# Substitutions in an antibody Fv modelled against a Leptospira MazG-domain protein

The target is the NTP pyrophosphohydrolase MazG putative catalytic core domain-containing protein of Leptospira.

Target sequence: MTHTYNILKLIQLERGRQETLKQTGKFQFTCADPISDWKKLPILLEEVGEVAKAMNEDDSIGIAKELIQVAAVCVAWLESSTNENIQKLLYEAIENAVGKLKEKETK

Starting Fv, with VH and VL each numbered sequentially: VH: EVQLVESGGGLVQPGGSLRLSCAASGFNLKYFDIHWVRQAPGKGLEWVASINPFLSSTSYADSVKGRFTISADTSKNTAYLQMNSLRAEDTAVYYCAREGGVPDWDILIFGALEYWGQGTLVTVSS VL: DIQMTQSPSSLSASVGDRVTITCRASQSVSNNLAWYQQKPGKAPKLLIYSATSLLSGVPSRFSGSRSGTDFTLTISSLQPEDFATYYCQQHEGEPFTFGQGTKVEIK

Computed backbone of the complex, before any changes:
Amino acid sequence: MTHTYNILKLIQLERGRQETLKQTGKFQFTCADPISDWKKLPILLEEVGEVAKAMNEDDSIGIAKELIQVAAVCVAWLESSTNENIQKLLYEAIENAVGKLKEKETK
Amino acid sequence: EVQLVESGGGLVQPGGSLRLSCAASGFNLKYFDIHWVRQAPGKGLEWVASINPFLSSTSYADSVKGRFTISADTSKNTAYLQMNSLRAEDTAVYYCAREGGVPDWDILIFGALEYWGQGTLVTVSS
Amino acid sequence: DIQMTQSPSSLSASVGDRVTITCRASQSVSNNLAWYQQKPGKAPKLLIYSATSLLSGVPSRFSGSRSGTDFTLTISSLQPEDFATYYCQQHEGEPFTFGQGTKVEIK
């Protein structure tokens, strides 16, 4: 499988690790929980800070690791931010594209 | 503790159907790939199917394509193997297994099967 | 499909012997080869992944190596609990394929 697929697998497995730590009580919550976004932003910023730290230390493996963790926090946050809103946005975009294609066909 | 428990095996006639279950505990099935591997009596291991619930993808061995369907119900933390049009050569112990995680950023563990259930026997016989 | 040819199909050895099992892939699998141990009536147990990486808790007498498409599992000093059937498996890509197995028996 491709380099991109492997990156997506790493993000997947980091999400799995986070949920396992919550399930075992080592984390009180993840960003996928229905908690205030005010609790989620500091977590994201901390992970971005870890990217910066790895860059300052010239730690190329650490940069990649922390970027995967940043991505995983974003995925977790989006999982909690009501899938209905994301699906509604995608549905509206698809309907607009279909309508424009139908207008071109009648011209 | 990661555990996988298969169920649903039994005796079935050729052309029949059977659904196997793989109940998972100790991890969230949504984020881990589950595989079915079978072993005919006295024979070696044969990979059958896999599901990635996170990326919504499935894959099948050629020997079972069109007859078997792997699925997952993440709300029940359970994976399934629906087996239709069963044949005598499908007789085997069926294991469910979970891929390994990423313990030390060794991404080459993908596809290696770290945790296994104890298996469930499917016998296809007239 | 990637075919895995494992040899020998069986061998007899004494406690303390050095045992070597080989596995050949029909095409490159990079380092994506796993070794499993299976005892009668039990599920397989992962020993080695990525050709050479020992899973946590596996005794250090087990080792794996790679030369191109040829892979080797070595047991440096065979113990009574090591009498089992061993399988290689490529984990480069689906369909994941296993070698036919090597039964290690007491002499």

Every structure, and every gain, loss or tie described here, is a computational prediction rather than a measurement.

## 1. VH Y31Q/F110L and VL E92I

VH Y31, in CDR-H1, hydrogen-bonds to target Q12, R15 and E79 and lies against G16 and E19. VH F110, in CDR-H3, covers target N6, K9, L10 and L13, while VL E92 grazes target M1. The variant scores far below the starting baseline. It cannot be placed reliably, perhaps because two well-embedded aromatic rings disappear together.

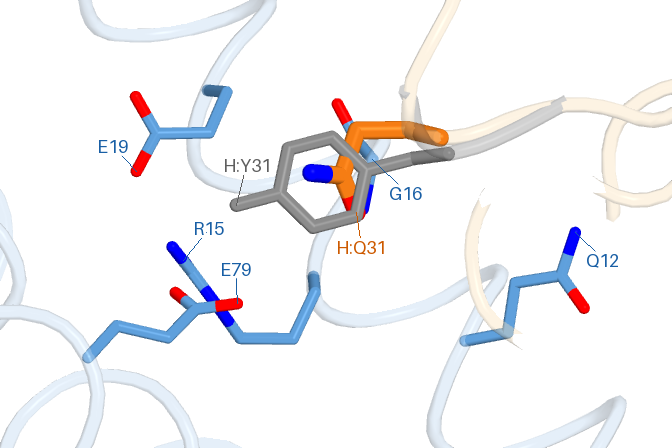
VH Y31Q overlaid on the earlier pose near target Q12, R15 and E79, with the old side chain gray, the new orange and target residues blue. The close-ups each come from a single predicted structure, whose polar contacts are dashed; the text counts only contacts that most of the models share.

## 2. VH Y31R/L55F

The same tyrosine changes alongside VH L55, a CDR-H2 residue resting on target Y5 and L8. This pair scores far below the baseline, and its binding mode is uncertain. Arginine may be repelled by target R15, or the bulkier phenylalanine may fit poorly.

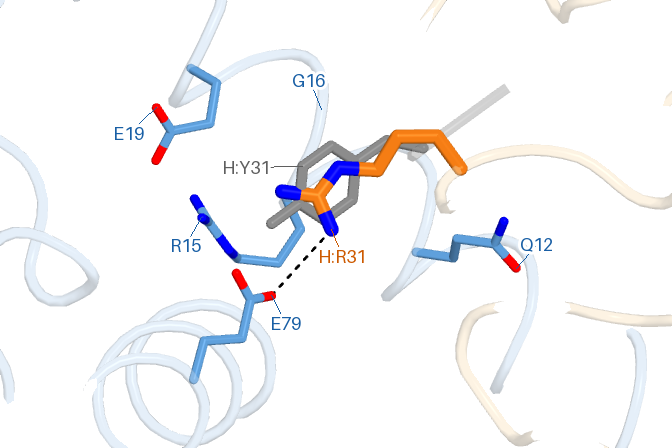
VH Y31R near target Q12, R15 and E79.

## 3. VH P103V/E114Q

Neither of these CDR-H3 residues holds a steady contact with the target. The variant scores above the baseline and replaces it.

VH V103 only brushes target R17, Q114 stays clear, and L55 loses target L8. However, VH V102 now reaches target R17, and VH W105 gains hydrogen bonds to target E14 and, through backbone, K65. Removing proline may let the loop settle better, though E114Q could also contribute.

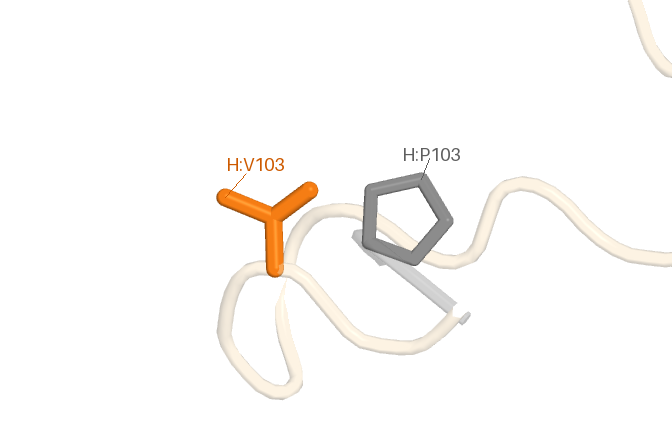
VH P103V, with no target residue near enough to draw.

## 4. VH V102D and VL F96L

VH V102 sits against target L13 and R17, and VL F96, in CDR-L3, against target M1. Together the substitutions score below the baseline. The aspartate keeps only glancing contacts, the leucine loses M1, and the salt bridges from VH K30 to target E79 and VH D106 to target K65 disappear. A carboxylate probably suits the nonpolar surface of L13 poorly.

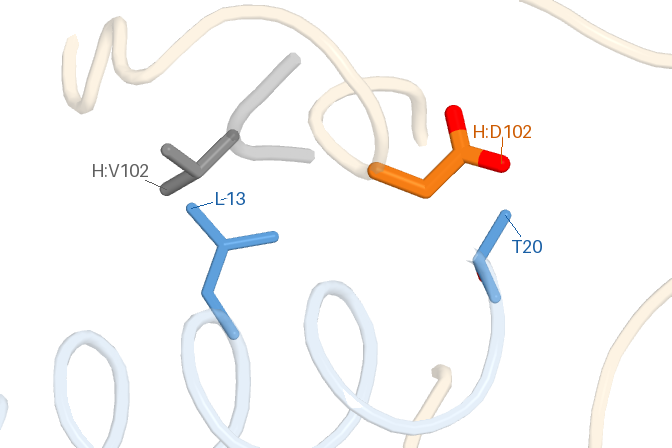
VH V102D near target L13 and T20, with the old binder overlaid on the new pose.

## 5. VH F54H/G100V/W105Q

VH F54 contacts target Q12 and V75, G100 has no steady partner, and W105 spans target E14, K65, I68 and Q69. The score falls far below the baseline, with no dependable model of the complex. Glutamine cannot reproduce tryptophan's broad surface, which is one plausible cause among the three changes.

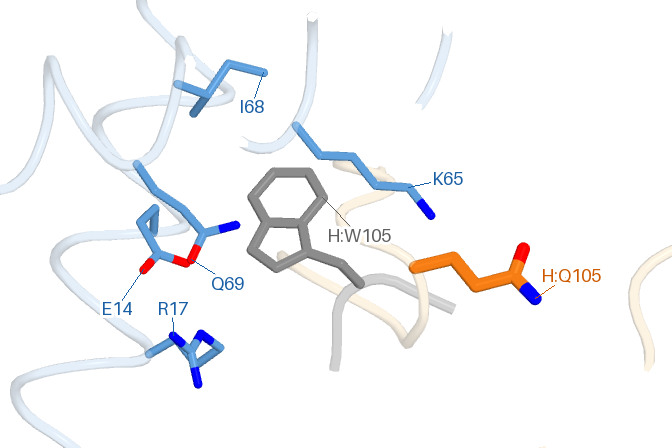
VH W105Q overlaid on the earlier pose near target E14, K65, I68 and Q69.

## 6. VH Y31N/V102I

These substitutions alter the hydrogen-bonding tyrosine of CDR-H1 and the valine beside target L13 and R17. The result scores below the baseline. VH I102 adds contact with target E14, but N31 retains only target R15 and G16 and loses the tyrosine's hydrogen bonds. The short amide seems to give up more than isoleucine supplies.

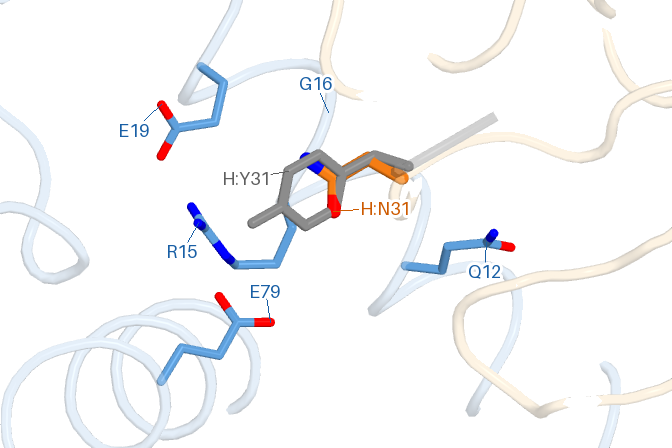
VH Y31N near target R15, G16 and E79.

## 7. VH Y31R/F32M/G100V

VH Y31, which bonds to target R15 and E79, changes with F32, which lies over target L13 and G16, and with the non-contacting G100. Far below the baseline is where this variant scores, and its placement is unresolved. Losing adjacent rings may undermine CDR-H1, although valine could also restrict the CDR-H3 backbone.

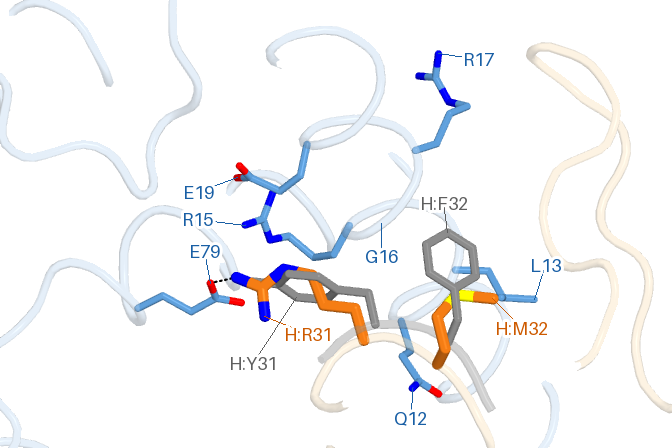
VH Y31R/F32M near target L13, R15, G16 and E79.

## 8. VH L108I and VL E92Y

VH L108 leans on target L10, and VL E92 lightly touches target M1. The pair scores far below the baseline. No trustworthy pose emerges, and these modest contacts do not explain so large a drop.

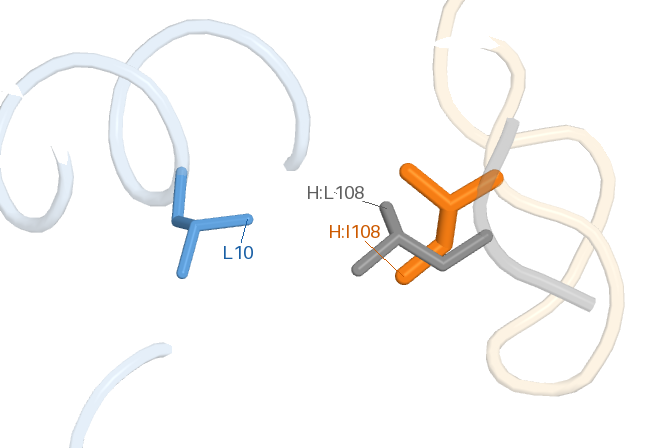
VH L108I beside target L10.

## 9. VH F32Y/V102I

Both residues border target L13, with VH F32 also touching target G16 and V102 touching target R17. The variant scores above the baseline and is carried forward. VH Y32 preserves the ring's contacts, while I102 extends to target E14. A slightly larger hydrophobic side chain probably fills this site better, but the tyrosine may share the credit.

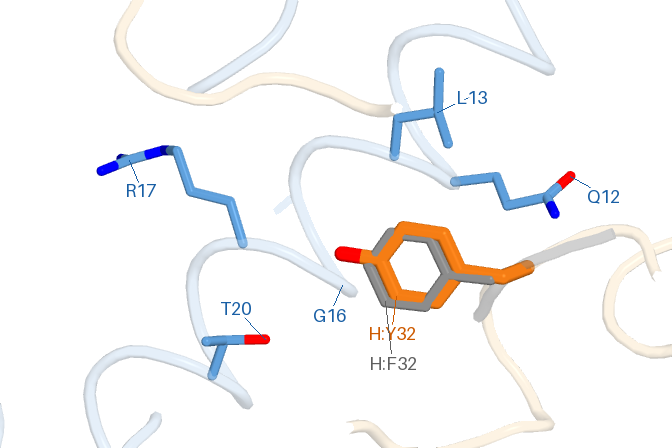
VH F32Y near target L13, G16, R17 and T20.

## 10. VH Y32K/G101L/F110Y

All three positions meet target L13: VH Y32 and F110 firmly, G101 only marginally. The combination scores far below the baseline and yields no credible arrangement. Adding charge, bulk and a hydroxyl around one hydrophobic patch may crowd it or bury polar groups unfavorably.

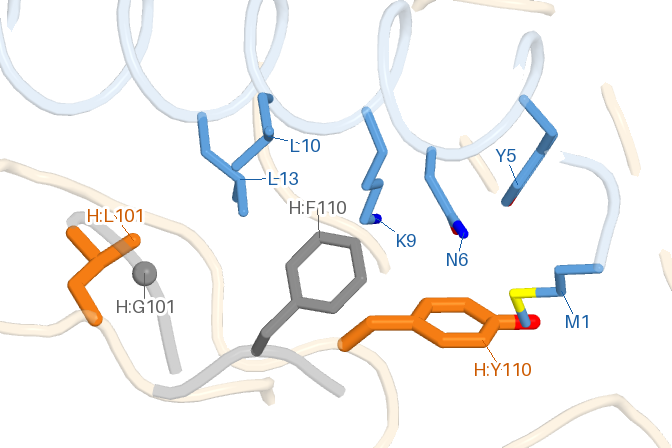
VH G101L/F110Y overlaid on the earlier pose near target N6, K9, L10 and L13.

## 11. VH Y31F/N52P

VH Y31 hydrogen-bonds to target R15 and E79, and N52, in CDR-H2, to target Q12. This variant scores below the baseline. VH F31 keeps its backbone bond to Q12 and most of its packing but loses the bonds to R15 and E79. VH P52 loses Q12, and F54 leaves target V75. New packing by VH P53 and L55 apparently fails to compensate.

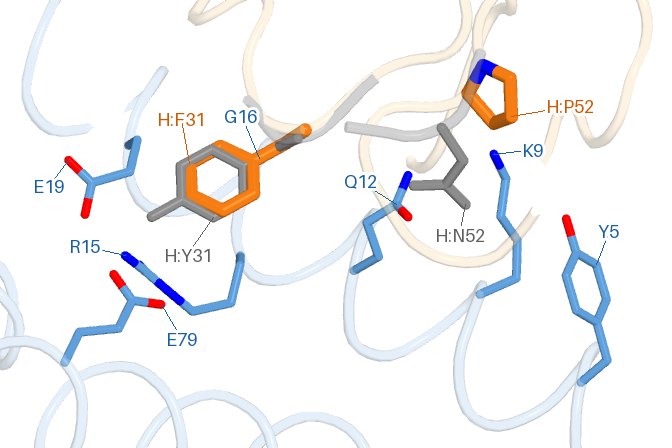
VH Y31F/N52P near target Q12, R15 and E79.

## 12. VH V103E and VL E92Y/F96R

VH V103 skims target R17. In this baseline, VL E92 forms a backbone hydrogen bond with target M1, which VL F96 also touches. The variant scores level with the baseline and is not retained. VH E103 still only skims R17, both M1 contacts vanish, and VL R96 approaches the likewise positive target K9. Either these contacts matter little or opposing effects cancel.

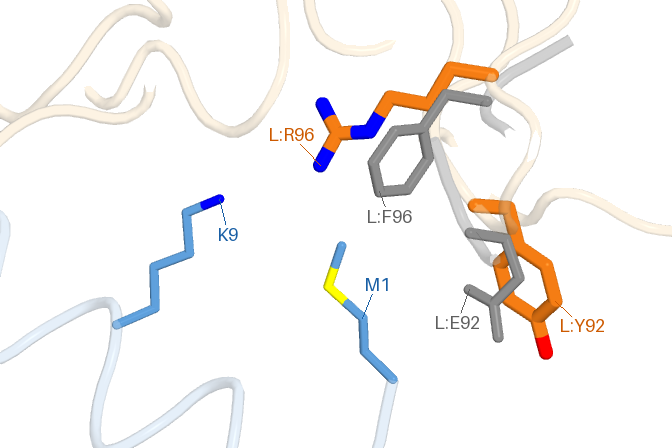
VL E92Y/F96R near target M1 and K9.

## 13. VH Y31F/I102V

The substitutions remove the hydroxyl from VH Y31, the partner of target R15 and E79, and shorten I102, which contacts target L13, E14 and R17. The design scores far below the baseline. VH F31 again lacks the hydrogen bonds to R15 and E79, and V102 no longer reaches E14. Both small deletions plausibly contribute.

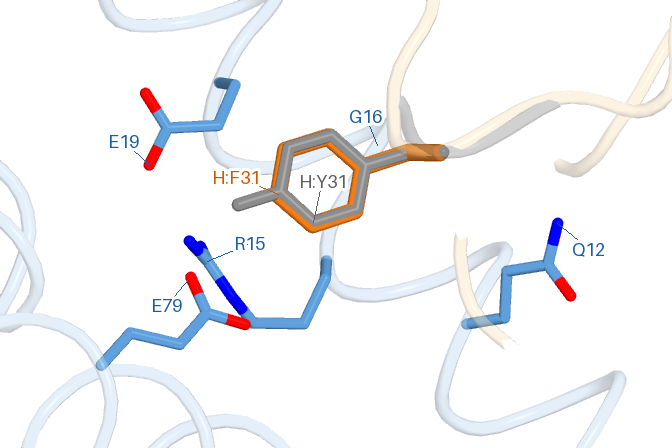
VH Y31F near target R15, E19 and E79.

## 14. VH S56G/L108I and VL F96R

VH S56, in CDR-H2, has no steady target contact, VH L108 now just grazes target L10, and VL F96 rests on target M1. Scoring above the baseline, this variant takes its place.

The contacts do not explain the gain: VH G56 remains free, I108 is still marginal, and VL R96 sits near the like charge of target K9. Glycine might ease the CDR-H2 turn, but that is conjecture. The outcome does show that L108I, also present in trial 8, can be tolerated.

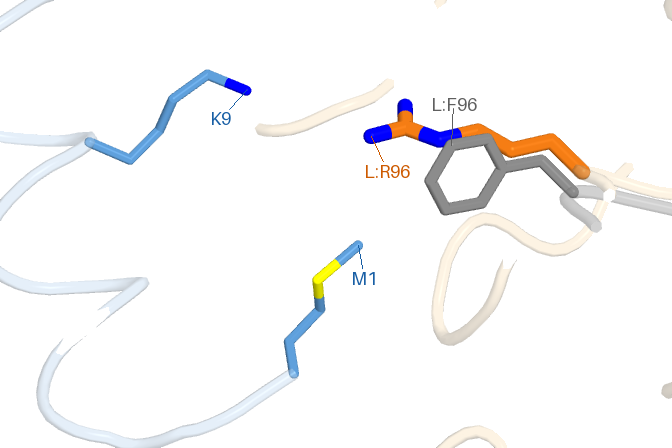
VL F96R near target M1 and K9.

## 15. VH I102D and VL R96K

VH I102 lies against target L13, E14 and R17, and VL R96 is close to target K9. The pair scores far below the baseline. VL K96 brushes target M1, VH D102 makes no lasting contact, and the salt bridge between VH K30 and target E79 is lost. As in trial 4, aspartate appears ill suited beside L13, and target E14 may repel it.

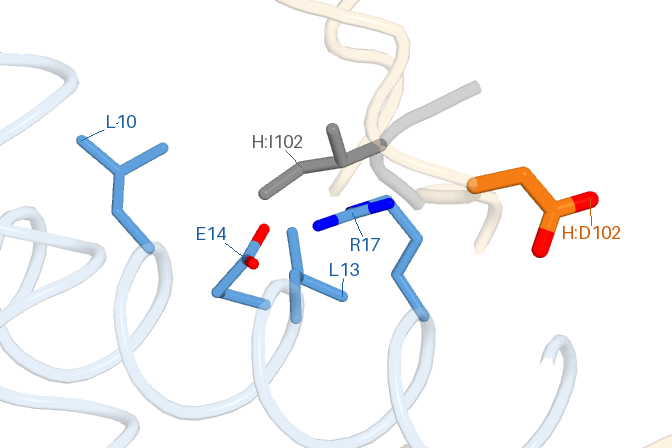
VH I102D near target L13, E14 and R17.

## 16. VH K30N and VL S30G

VH K30 forms a salt bridge with target E79, whereas VL S30, in CDR-L1, has no steady partner. The score is about even with the baseline, which stays. VH N30 trades the bridge for a backbone hydrogen bond to target Q12, VH S57 bonds to target Y5, and VH D33 loses its bond to Q12. The salt bridge therefore looks replaceable.

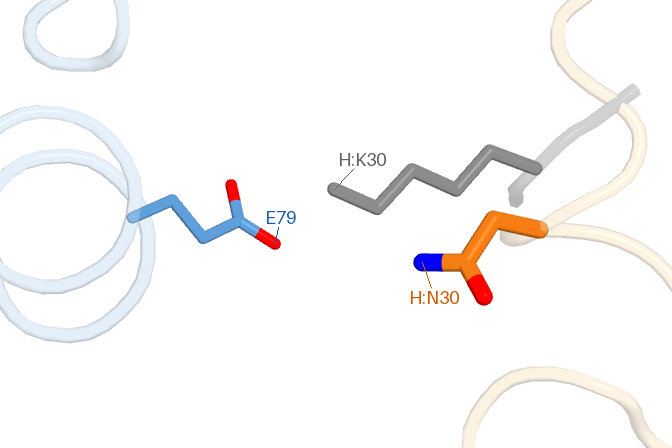
VH K30N beside target E79.

## 17. VH F27V/Y32F/F54G

VH F27 grazes target Q23, Y32 covers target L13 and G16, and F54 contacts target Q12 and V75. These substitutions score below the baseline. VH F32 keeps the same partners, but V27 loses Q23 and G54 retains only a slight touch on Q12. VH Y31 and D33 also lose their hydrogen bonds to Q12. Removing the ring at VH 54 may loosen this whole region.

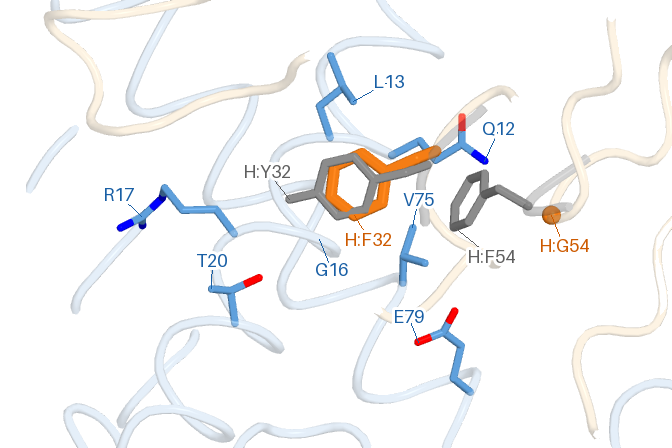
VH Y32F/F54G near target Q12, L13, G16 and V75.

## 18. VH G26L/Y31Q

VH G26 lies in faint contact with target Q23, while Y31 engages target Q12, R15, G16, E19 and E79. The variant scores below the baseline. VH L26 adds no firm contact. VH Q31 keeps the backbone bond to Q12 and touches R15 and G16, but loses E19, E79 and the hydrogen bond to R15. Glutamine seems unable to supply tyrosine's combination of ring and hydroxyl.

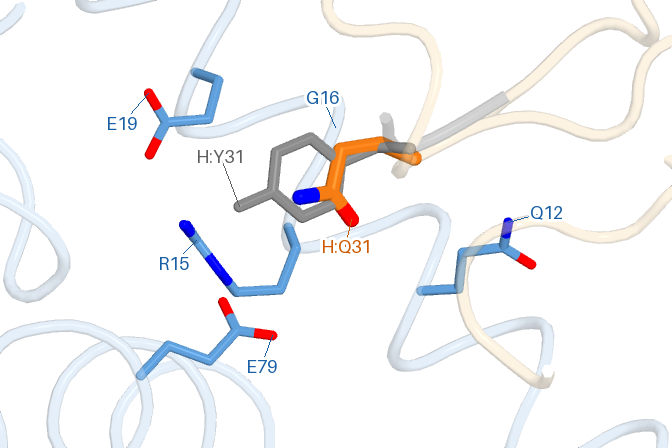
VH Y31Q near target Q12, R15, E19 and E79.

## The resulting design

The best design is that of trial 14, carrying VH F32Y/S56G/V102I/P103V/L108I/E114Q and VL F96R. It scores far above the starting Fv, and its interface is predicted with confidence.

Final sequence: VH: EVQLVESGGGLVQPGGSLRLSCAASGFNLKYYDIHWVRQAPGKGLEWVASINPFLGSTSYADSVKGRFTISADTSKNTAYLQMNSLRAEDTAVYYCAREGGIVDWDIIIFGALQYWGQGTLVTVSS VL: DIQMTQSPSSLSASVGDRVTITCRASQSVSNNLAWYQQKPGKAPKLLIYSATSLLSGVPSRFSGSRSGTDFTLTISSLQPEDFATYYCQQHEGEPRTFGQGTKVEIK

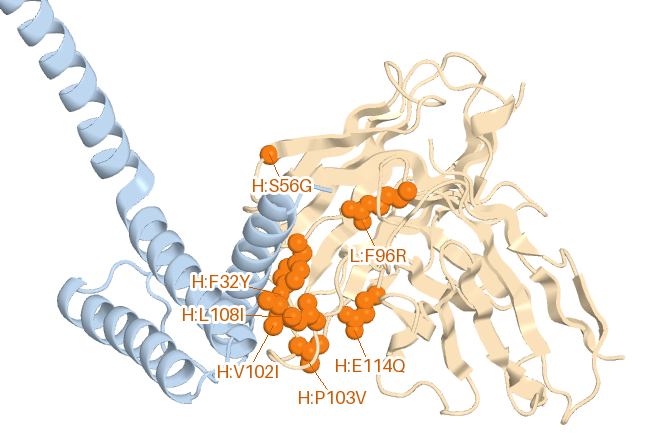
The final complex, with the target pale blue, the binder pale orange and side chains that differ from the start as orange spheres.

## What the predictions favor

The modelled interface is carried mainly by VH, which covers the target helix running through K9, Q12, L13 and G16. The predictions favor tyrosine at VH 31, where a ring and hydroxyl together engage target R15, E19 and E79. Every variant replacing it scores lower, although none changes it alone.

Around target L13, they favor an aromatic residue at VH 32, isoleucine at VH 102 and phenylalanine at VH 110. VH F54 against target V75 and VH W105 against target E14, K65 and I68 also appear worth keeping. Polar partners persist in the best design: VH D33 and E99 pair with target K9, VH D106 with target K65, and VH N52 with target Q12. The predictions leave more latitude at VH 30, VH 103 and VL 96.

The changes to avoid, with the caveat that all were tested in combination, are aspartate at VH 102, other charges beside target L13, and smaller or more polar replacements for the aromatic residues that carry the VH interface.